# Editing a nanobody against a Nitrospira nucleotidyltransferase domain-containing protein

Target, from an unclassified Nitrospira: MATPVTTTVDRARLTAIADRLRRDYGAARIILFGSAARDMVTAHSDIDLLVIAETRERFYERAASVLRTVRELSYGLPLAPIVLTAKELQARLDRGDQFMAEVVGTGVDL

Starting nanobody, numbered sequentially: QVQLVESGGGLVQPGRSLRLSCAASGYTISEYFIAWYRQAPGKQRELVASITSSGRTNYADSVKGRFTISRDNGKNTVYLQMNSLKPEDTAVYYCNVGVSPYWGQGTQVTVSS

Co-folded model of the target and the binder:
């Protein structure tokens, strides 16, 4: 049984992280989704972010780059970034990716 | 910058129909995924219907069989035909292209006896 405490993630802290990503990673859109967007975070929940940014990095390298960019602000937060370019997001939506359609329309823009 | 303007909402009795319009400027809508979302007071925004650039459609279970999304490329407009409206369909309806963080004012749909 998980610890009974459900905590709300500090939105001021998440906003600061998003501001850093806009400034230093060139993010155009940052979306909080999953349990954190619904204020249902448990001790074992990730903080799920969709980051839309223009990058030449390979897909699997991008999460590490985001985490490095925000390390000082994100200490102790289990951030789980997914990073897509605008073109990649559009292609996923065009293939009928319902998960991405939900994220971009129902997540919290930071 | 993309502009999407929603219209066609109103107050209707249960069982009636409405057709919503999503008029685009700054986009050629045939090139984009476009979706309708709705938000009732105190609730999170939810996905209602989507149409891909190739014309493939998808619907939330709560509206399947009652709502139809379509596109008129000549008018650069996406429509949501809403039949057999129910009180639980009451919400502000928005359209969005997914890549843009900007949302319009939406159009209010109220279904009340």
């Amino acid at each position: 049984m998980a610890t009974p405490v459900t905590t709300t993630v500090d939105r001021a802290r998440l906003t600061a992280i998003a501001d850093r990503l806009r400034r230093d990673y060139g993010a155009a859109r940052i979306i909080l989704f999953g349990s954190a967007a619904r204020d249902m975070v448990t001790a074992h929940s990730d903080i799920d972010l969709l980051v839309i940014a223009e990058t030449r990095e390979r897909f699997y390298e991008r999460a590490a780059s985001v985490l490095r960019t925000v390390r000082e602000l994100s200490y102790g937060l289990p951030l789980a970034p997914i990073v897509l370019t605008a073109k990649e997001l559009q292609a996923r939506l065009d293939r009928g990716d319902q998960f991405m359609a939900e994220v971009v329309g129902t997540g919290v823009d930071l | 910058q993309v502009q999407l303007v929603e219209s066609g909402g109103g107050l209707v009795q249960p069982g009636r129909s409405l057709r919503l319009s999503c008029a685009a400027s700054g986009y050629t809508i045939s090139e984009y995924f476009i979706a309708w979302y709705r938000q009732a007071p105190g609730k999170q925004r939810e996905l209602v219907a989507s149409i891909t650039s190739s014309g493939r459609t998808n619907y939330a279970d709560s509206v399947k069989g009652r709502f139809t999304i379509s596109r008129d490329n000549g008018k650069n407009t996406v429509y949501l035909q809403m039949n057999s409206l129910k009180p639980e369909d009451t919400a502000v309806y928005y359209c969005n292209v997914g890549v843009s963080p900007y949302w319009g004012q939406g159009t209010q749909v109220t279904v009340s006896s």

All structures and outcomes here come from computation, not experiment.

## Design 1: F33L

Is the effect of F33L on affinity positive, negative, or null?

Prediction: Negative. The binder's Phe33, in CDR1, rests against the target's helical Leu93 and Ala101. With leucine, no reliable pose emerges, suggesting that this hydrophobic patch needs the broad ring. The starting design remains the incumbent.

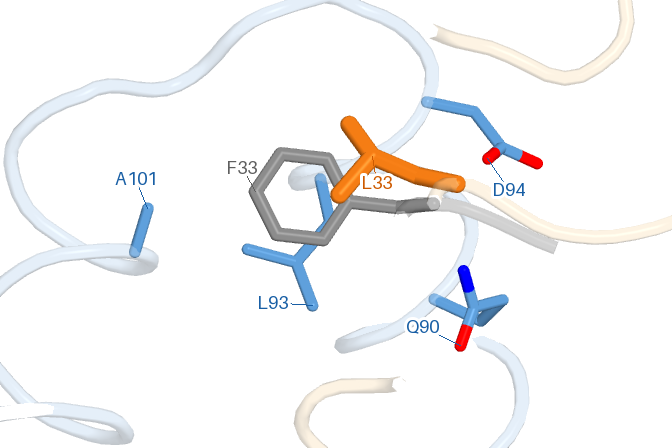
F33L, with the old side chain gray, the new one orange, and target residues, including Leu93 and Ala101, blue. Throughout, dashed lines are the polar contacts of just the one model drawn; the text goes by what most predictions agree on, which may be fewer bonds.

## Design 2: T52W

Is T52W affinity-enhancing, affinity-reducing, or affinity-neutral?

Prediction: Affinity-reducing. Thr52, in the binder's CDR2, lies against target Asp94. Tryptophan leaves the docking uncertain, perhaps because its double ring has no room.

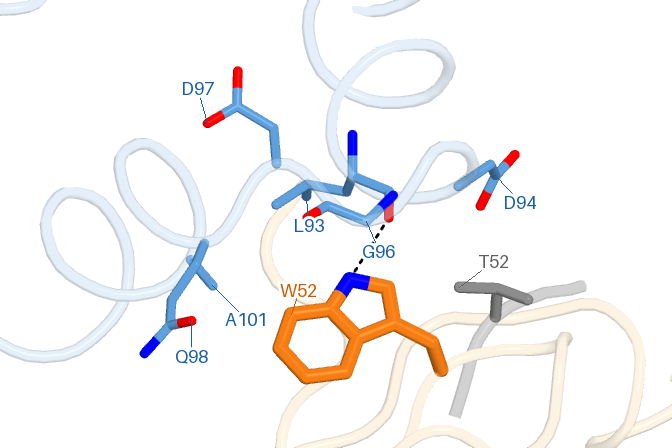
T52W near target Asp94, Gly96 and Gln98.

## Design 3: Y32R

Following Y32R, how does the binder compare with the incumbent?

Prediction: It binds far better. In CDR1, Tyr32 contacts target Gln90. Arginine keeps that contact and adds a salt bridge to target Asp94, so its positive charge plausibly suits this acidic spot. Elsewhere, binder Tyr37, Leu47 and Ser50 gain contacts with target Thr106, Ala101 and Gln98 respectively, while binder Ser53 loses two hydrogen bonds to Asp94. This design becomes the incumbent.

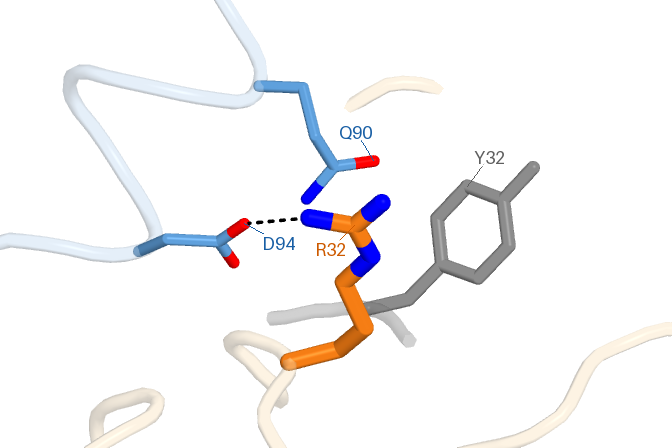
Y32R beside target Gln90 and Asp94.

## Design 4: F33V

Would F33V be a step backward?

Prediction: Yes, binding worsens sharply. Binder Phe33 covers target Leu93 and Ala101, and its backbone now hydrogen-bonds to target Asp94. Valine yields no dependable pose; though hydrophobic, it is probably too short to replace the ring.

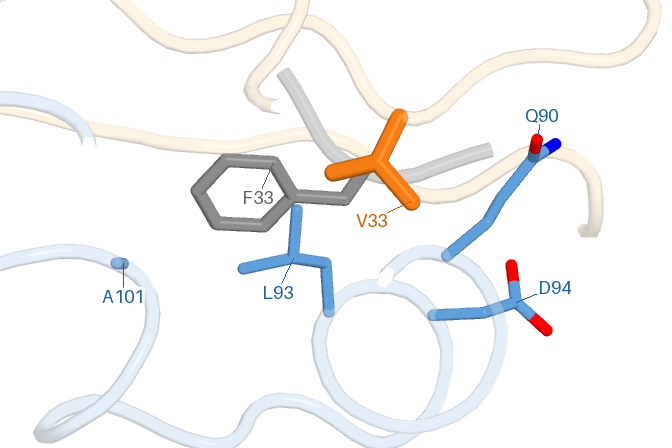
F33V near target Leu93, Asp94 and Ala101.

## Design 5: E31I

What does E31I do to the strength of the complex?

Prediction: Weakens it greatly. Glu31, in CDR1, only grazes target Asp94, yet isoleucine leaves the binder without a settled pose. So faint a contact does not explain the loss.

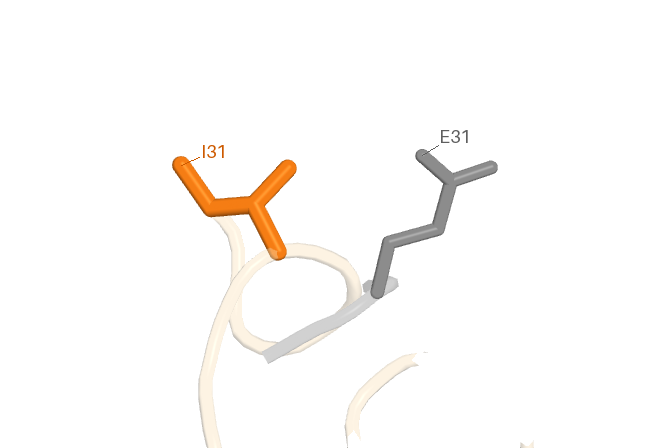
E31I overlaid on the earlier pose, with no target residue close enough to draw.

## Design 6: T28D

Does T28D weaken or strengthen binding?

Prediction: Neither; it holds about steady. Neither threonine nor aspartate at this CDR1 position makes lasting contact with the target. Binder Arg32 loses its salt bridge, among other shifts, hinting that the bridge is dispensable. The incumbent stays.

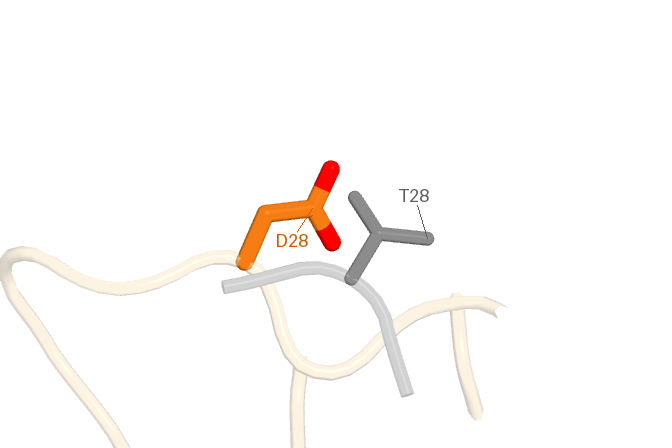
T28D, with no target residue near enough to show.

## Design 7: G98Y

Is the effect of G98Y on affinity positive, negative, or null?

Prediction: Strongly negative. The backbone of Gly98, in the binder's CDR3, hydrogen-bonds to Arg29 on a target strand. With tyrosine, the complex cannot be modelled confidently. Such a close approach may leave no space for a ring.

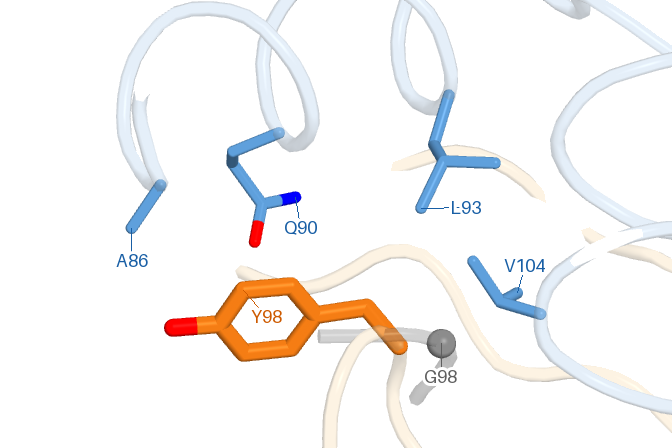
G98Y near target Ala86, Gln90, Leu93 and Val104.

## Design 8: F33N

Is F33N affinity-enhancing, affinity-reducing, or affinity-neutral?

Prediction: Heavily affinity-reducing. Asparagine replaces the binder's ring over target Leu93 and Ala101, and no convincing pose results. Small and polar, it presumably offers little to these nonpolar partners.

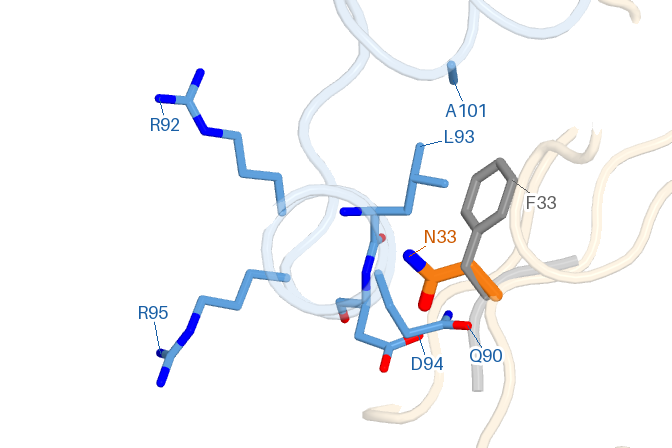
F33N overlaid on the earlier pose, near target Leu93, Asp94 and Ala101.

## Design 9: S50L

Following S50L, how does the binder compare with the incumbent?

Prediction: It binds far worse. Ser50, in CDR2, hydrogen-bonds to target Gln98. Leucine gives no trustworthy pose. Its side chain cannot make that bond, and its bulk may also crowd the site.

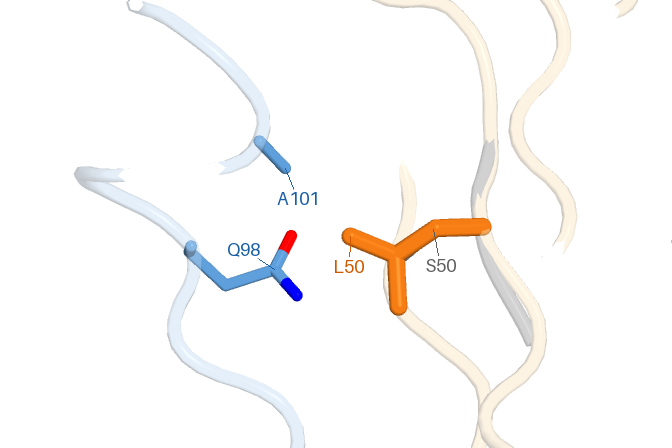
S50L overlaid on the earlier pose, beside target Gln98 and Ala101.

## Design 10: T52S

Would T52S be a step backward?

Prediction: No, more like standing still. In the incumbent, binder Thr52 leans on target Gly96; serine merely brushes Asp94, Arg95 and Gly96. Binder Tyr27 gains a hydrogen bond to target Gln90, while binder Gln44 loses one to target Ala37. Threonine's methyl group seems expendable, but the edit is not kept.

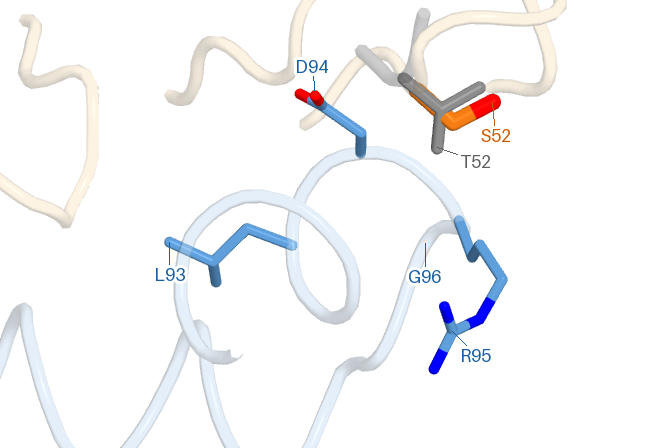
T52S beside target Asp94, Arg95 and Gly96.

## Design 11: S53D

What does S53D do to the strength of the complex?

Prediction: Strengthens it. Both serine and aspartate at this CDR2 position sit against target Asp94 and pair with it backbone to backbone. Serine's additional hydrogen bond to that backbone disappears, as does binder Gln44's bond to target Ala37. These contacts do not explain the gain, especially with two acids now adjacent. The new incumbent is Y32R + S53D.

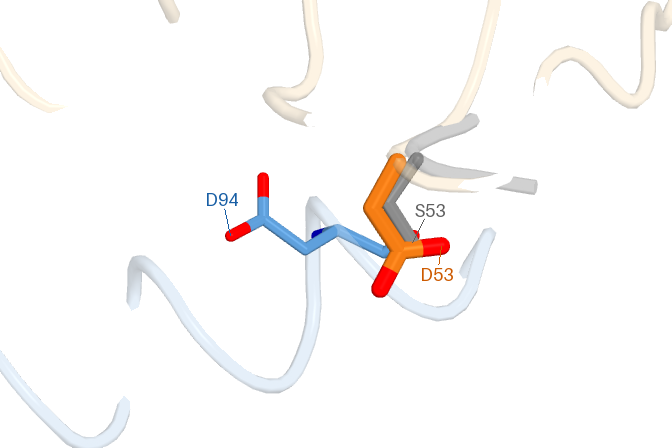
S53D beside target Asp94.

## Design 12: R32H

Does R32H weaken or strengthen binding?

Prediction: Neither; it is roughly unchanged. Binder His32 touches target Gln90 and Asp94, replacing arginine's salt bridge with a hydrogen bond. Binder Asp53 also comes near the like charge of Asp94. A polar link to Asp94 appears sufficient without a full positive charge. Arg32 is retained.

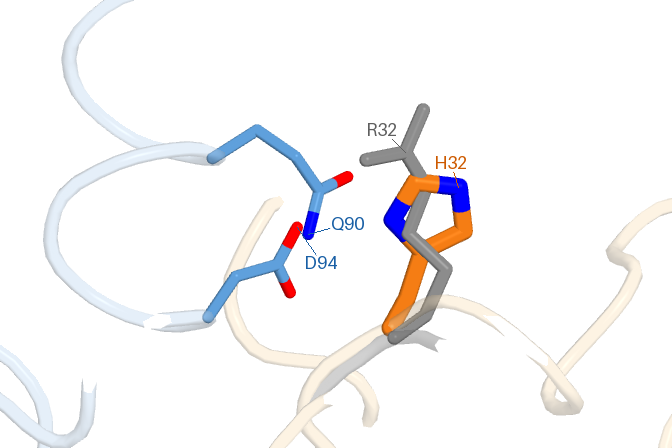
R32H beside target Gln90 and Asp94.

## Design 13: P101F

Is the effect of P101F on affinity positive, negative, or null?

Prediction: Strongly negative. Pro101, in the binder's CDR3, rests on target Arg29, and so does phenylalanine. The contacts leave the drop unexplained, though the larger side chain may fit poorly.

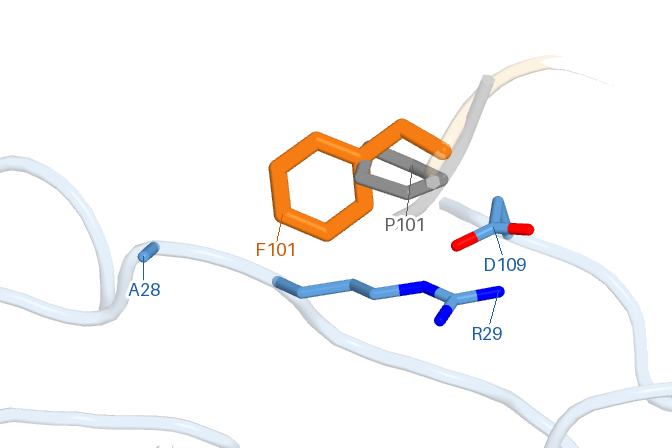
P101F near target Ala28, Arg29 and Asp109.

## Design 14: T52G

Is T52G affinity-enhancing, affinity-reducing, or affinity-neutral?

Prediction: Affinity-enhancing. Binder Thr52 now only skims target Asp94, Arg95 and Gly96, and glycine skims Asp94 alone. Binder Arg56 gains packing against Arg95, while binder Arg32 trades its salt bridge and Gln90 contact for packing against Asp94. Removing the side chain may let the neighbours settle closer, consistent with tryptophan faring worse and serine changing little. The incumbent becomes Y32R + T52G + S53D.

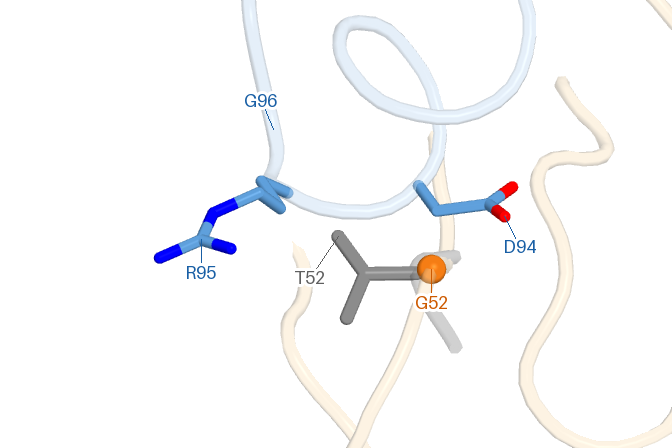
T52G beside target Asp94, Arg95 and Gly96.

## Design 15: D53S

Following D53S, how does the binder compare with the incumbent?

Prediction: It binds worse. Binder Asp53 lies against target Asp94 and Arg95. Serine regains its hydrogen bond to the Asp94 backbone but loses Arg95, and binder Arg32 and Arg56 lose their packing on Asp94 and Arg95 respectively. Aspartate is thus favored in both backgrounds, possibly because it complements the positive Arg95, although no salt bridge is seen.

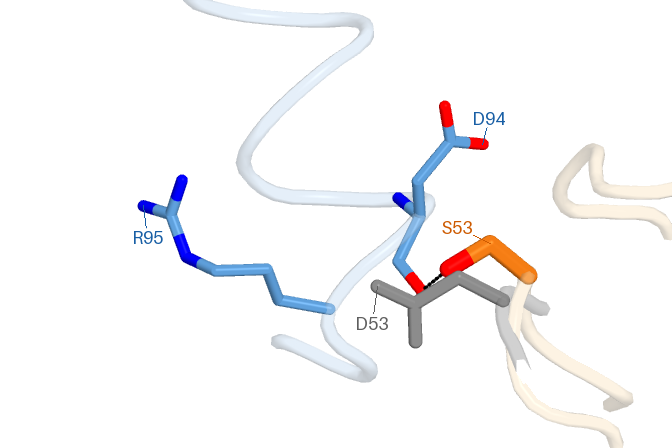
D53S beside target Asp94 and Arg95.

## Design 16: R32Y

Would R32Y be a step backward?

Prediction: Yes, binding worsens greatly. Binder Arg32 presses against target Asp94, whereas tyrosine just grazes target Gln90. Among other shifts, binder Tyr27 and Phe33 lose hydrogen bonds to Gln90 and Asp94 respectively. Arginine and histidine both engage Asp94 and tyrosine does not, which likely accounts for the difference.

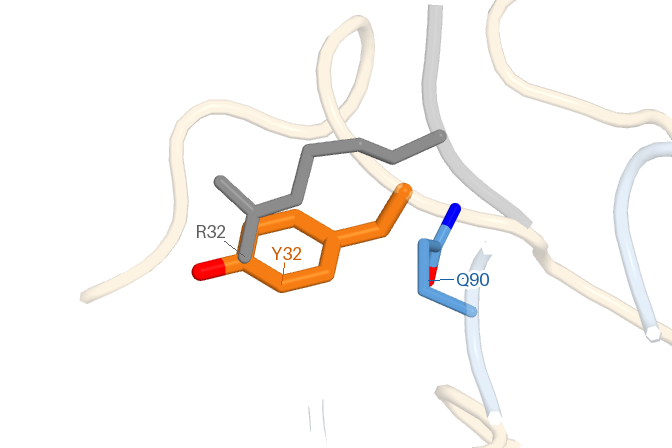
R32Y near target Gln90, with the old binder overlaid on the new pose.

## Design 17: P101S

What does P101S do to the strength of the complex?

Prediction: Nothing notable. Serine keeps the contact that binder Pro101 makes with target Arg29. Given phenylalanine's result, compactness seems to matter more here than proline's rigidity. The incumbent stands.

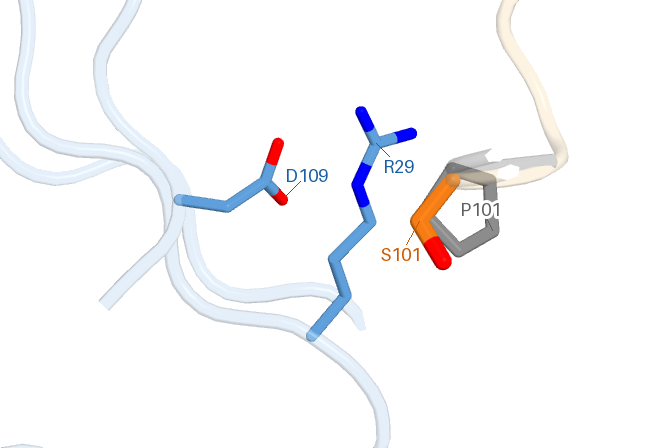
P101S near target Arg29 and Asp109.

## Design 18: F33V

On the current incumbent, does F33V weaken or strengthen binding?

Prediction: Weakens it greatly. This time a pose is obtained. Binder Val33 touches target Gln90, Leu93 and Asp94, but lacks phenylalanine's contact with Ala101 and its backbone bond to Asp94. Binder Tyr27, Arg32 and Tyr37 also lose contacts, and gains in CDR3 do not compensate. Spanning Leu93 and Ala101 appears to require the ring.

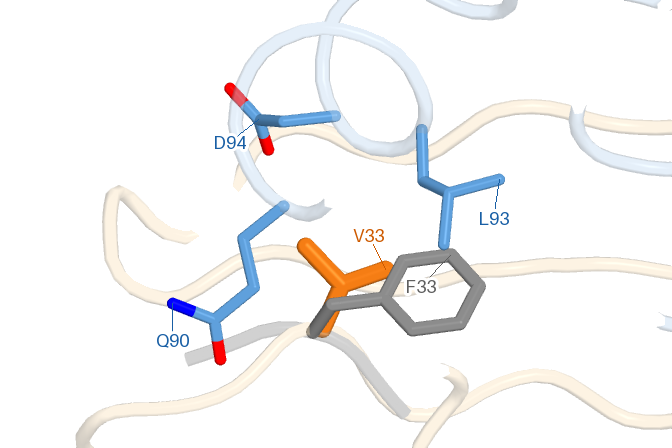
F33V near target Gln90, Leu93 and Asp94, with the old binder overlaid on the new pose.

## The final design

The best design overall is Y32R + T52G + S53D. It has a confidently modelled interface and is predicted to bind far better than the start.

Final sequence: QVQLVESGGGLVQPGRSLRLSCAASGYTISERFIAWYRQAPGKQRELVASIGDSGRTNYADSVKGRFTISRDNGKNTVYLQMNSLKPEDTAVYYCNVGVSPYWGQGTQVTVSS

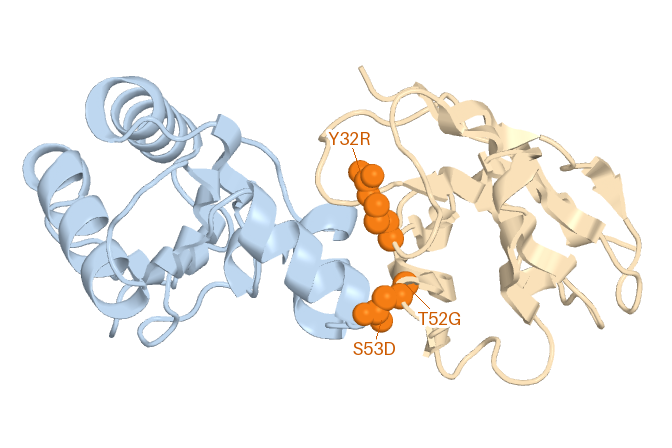
The final complex, with the target pale blue, the binder pale orange, and side chains that differ from the start as orange spheres.

## What this target wants

The predictions favor a binder that grips the target's helical surface around Leu93, Asp94 and Ala101. Binder position 33 does best with phenylalanine across Leu93 and Ala101. Position 32 needs a polar side chain that engages Asp94, either arginine or histidine, and a salt bridge is optional.

In CDR2, the predictions favor serine at 50 to bond with target Gln98, glycine at 52, and aspartate at 53 beside target Asp94 and Arg95. In CDR3, they favor glycine at 98 and a compact proline or serine at 101, both meeting target Arg29. The binder's framework residues Tyr37, Arg45, Leu47 and Trp103 also contact the target between Ala101 and Thr106, though no edit tests them.

The predictions argue against smaller side chains at binder position 33, tyrosine at 32, and bulky ones at 50, 52, 98 or 101. They also disfavor isoleucine in place of Glu31, a reminder that even a residue with little target contact can matter.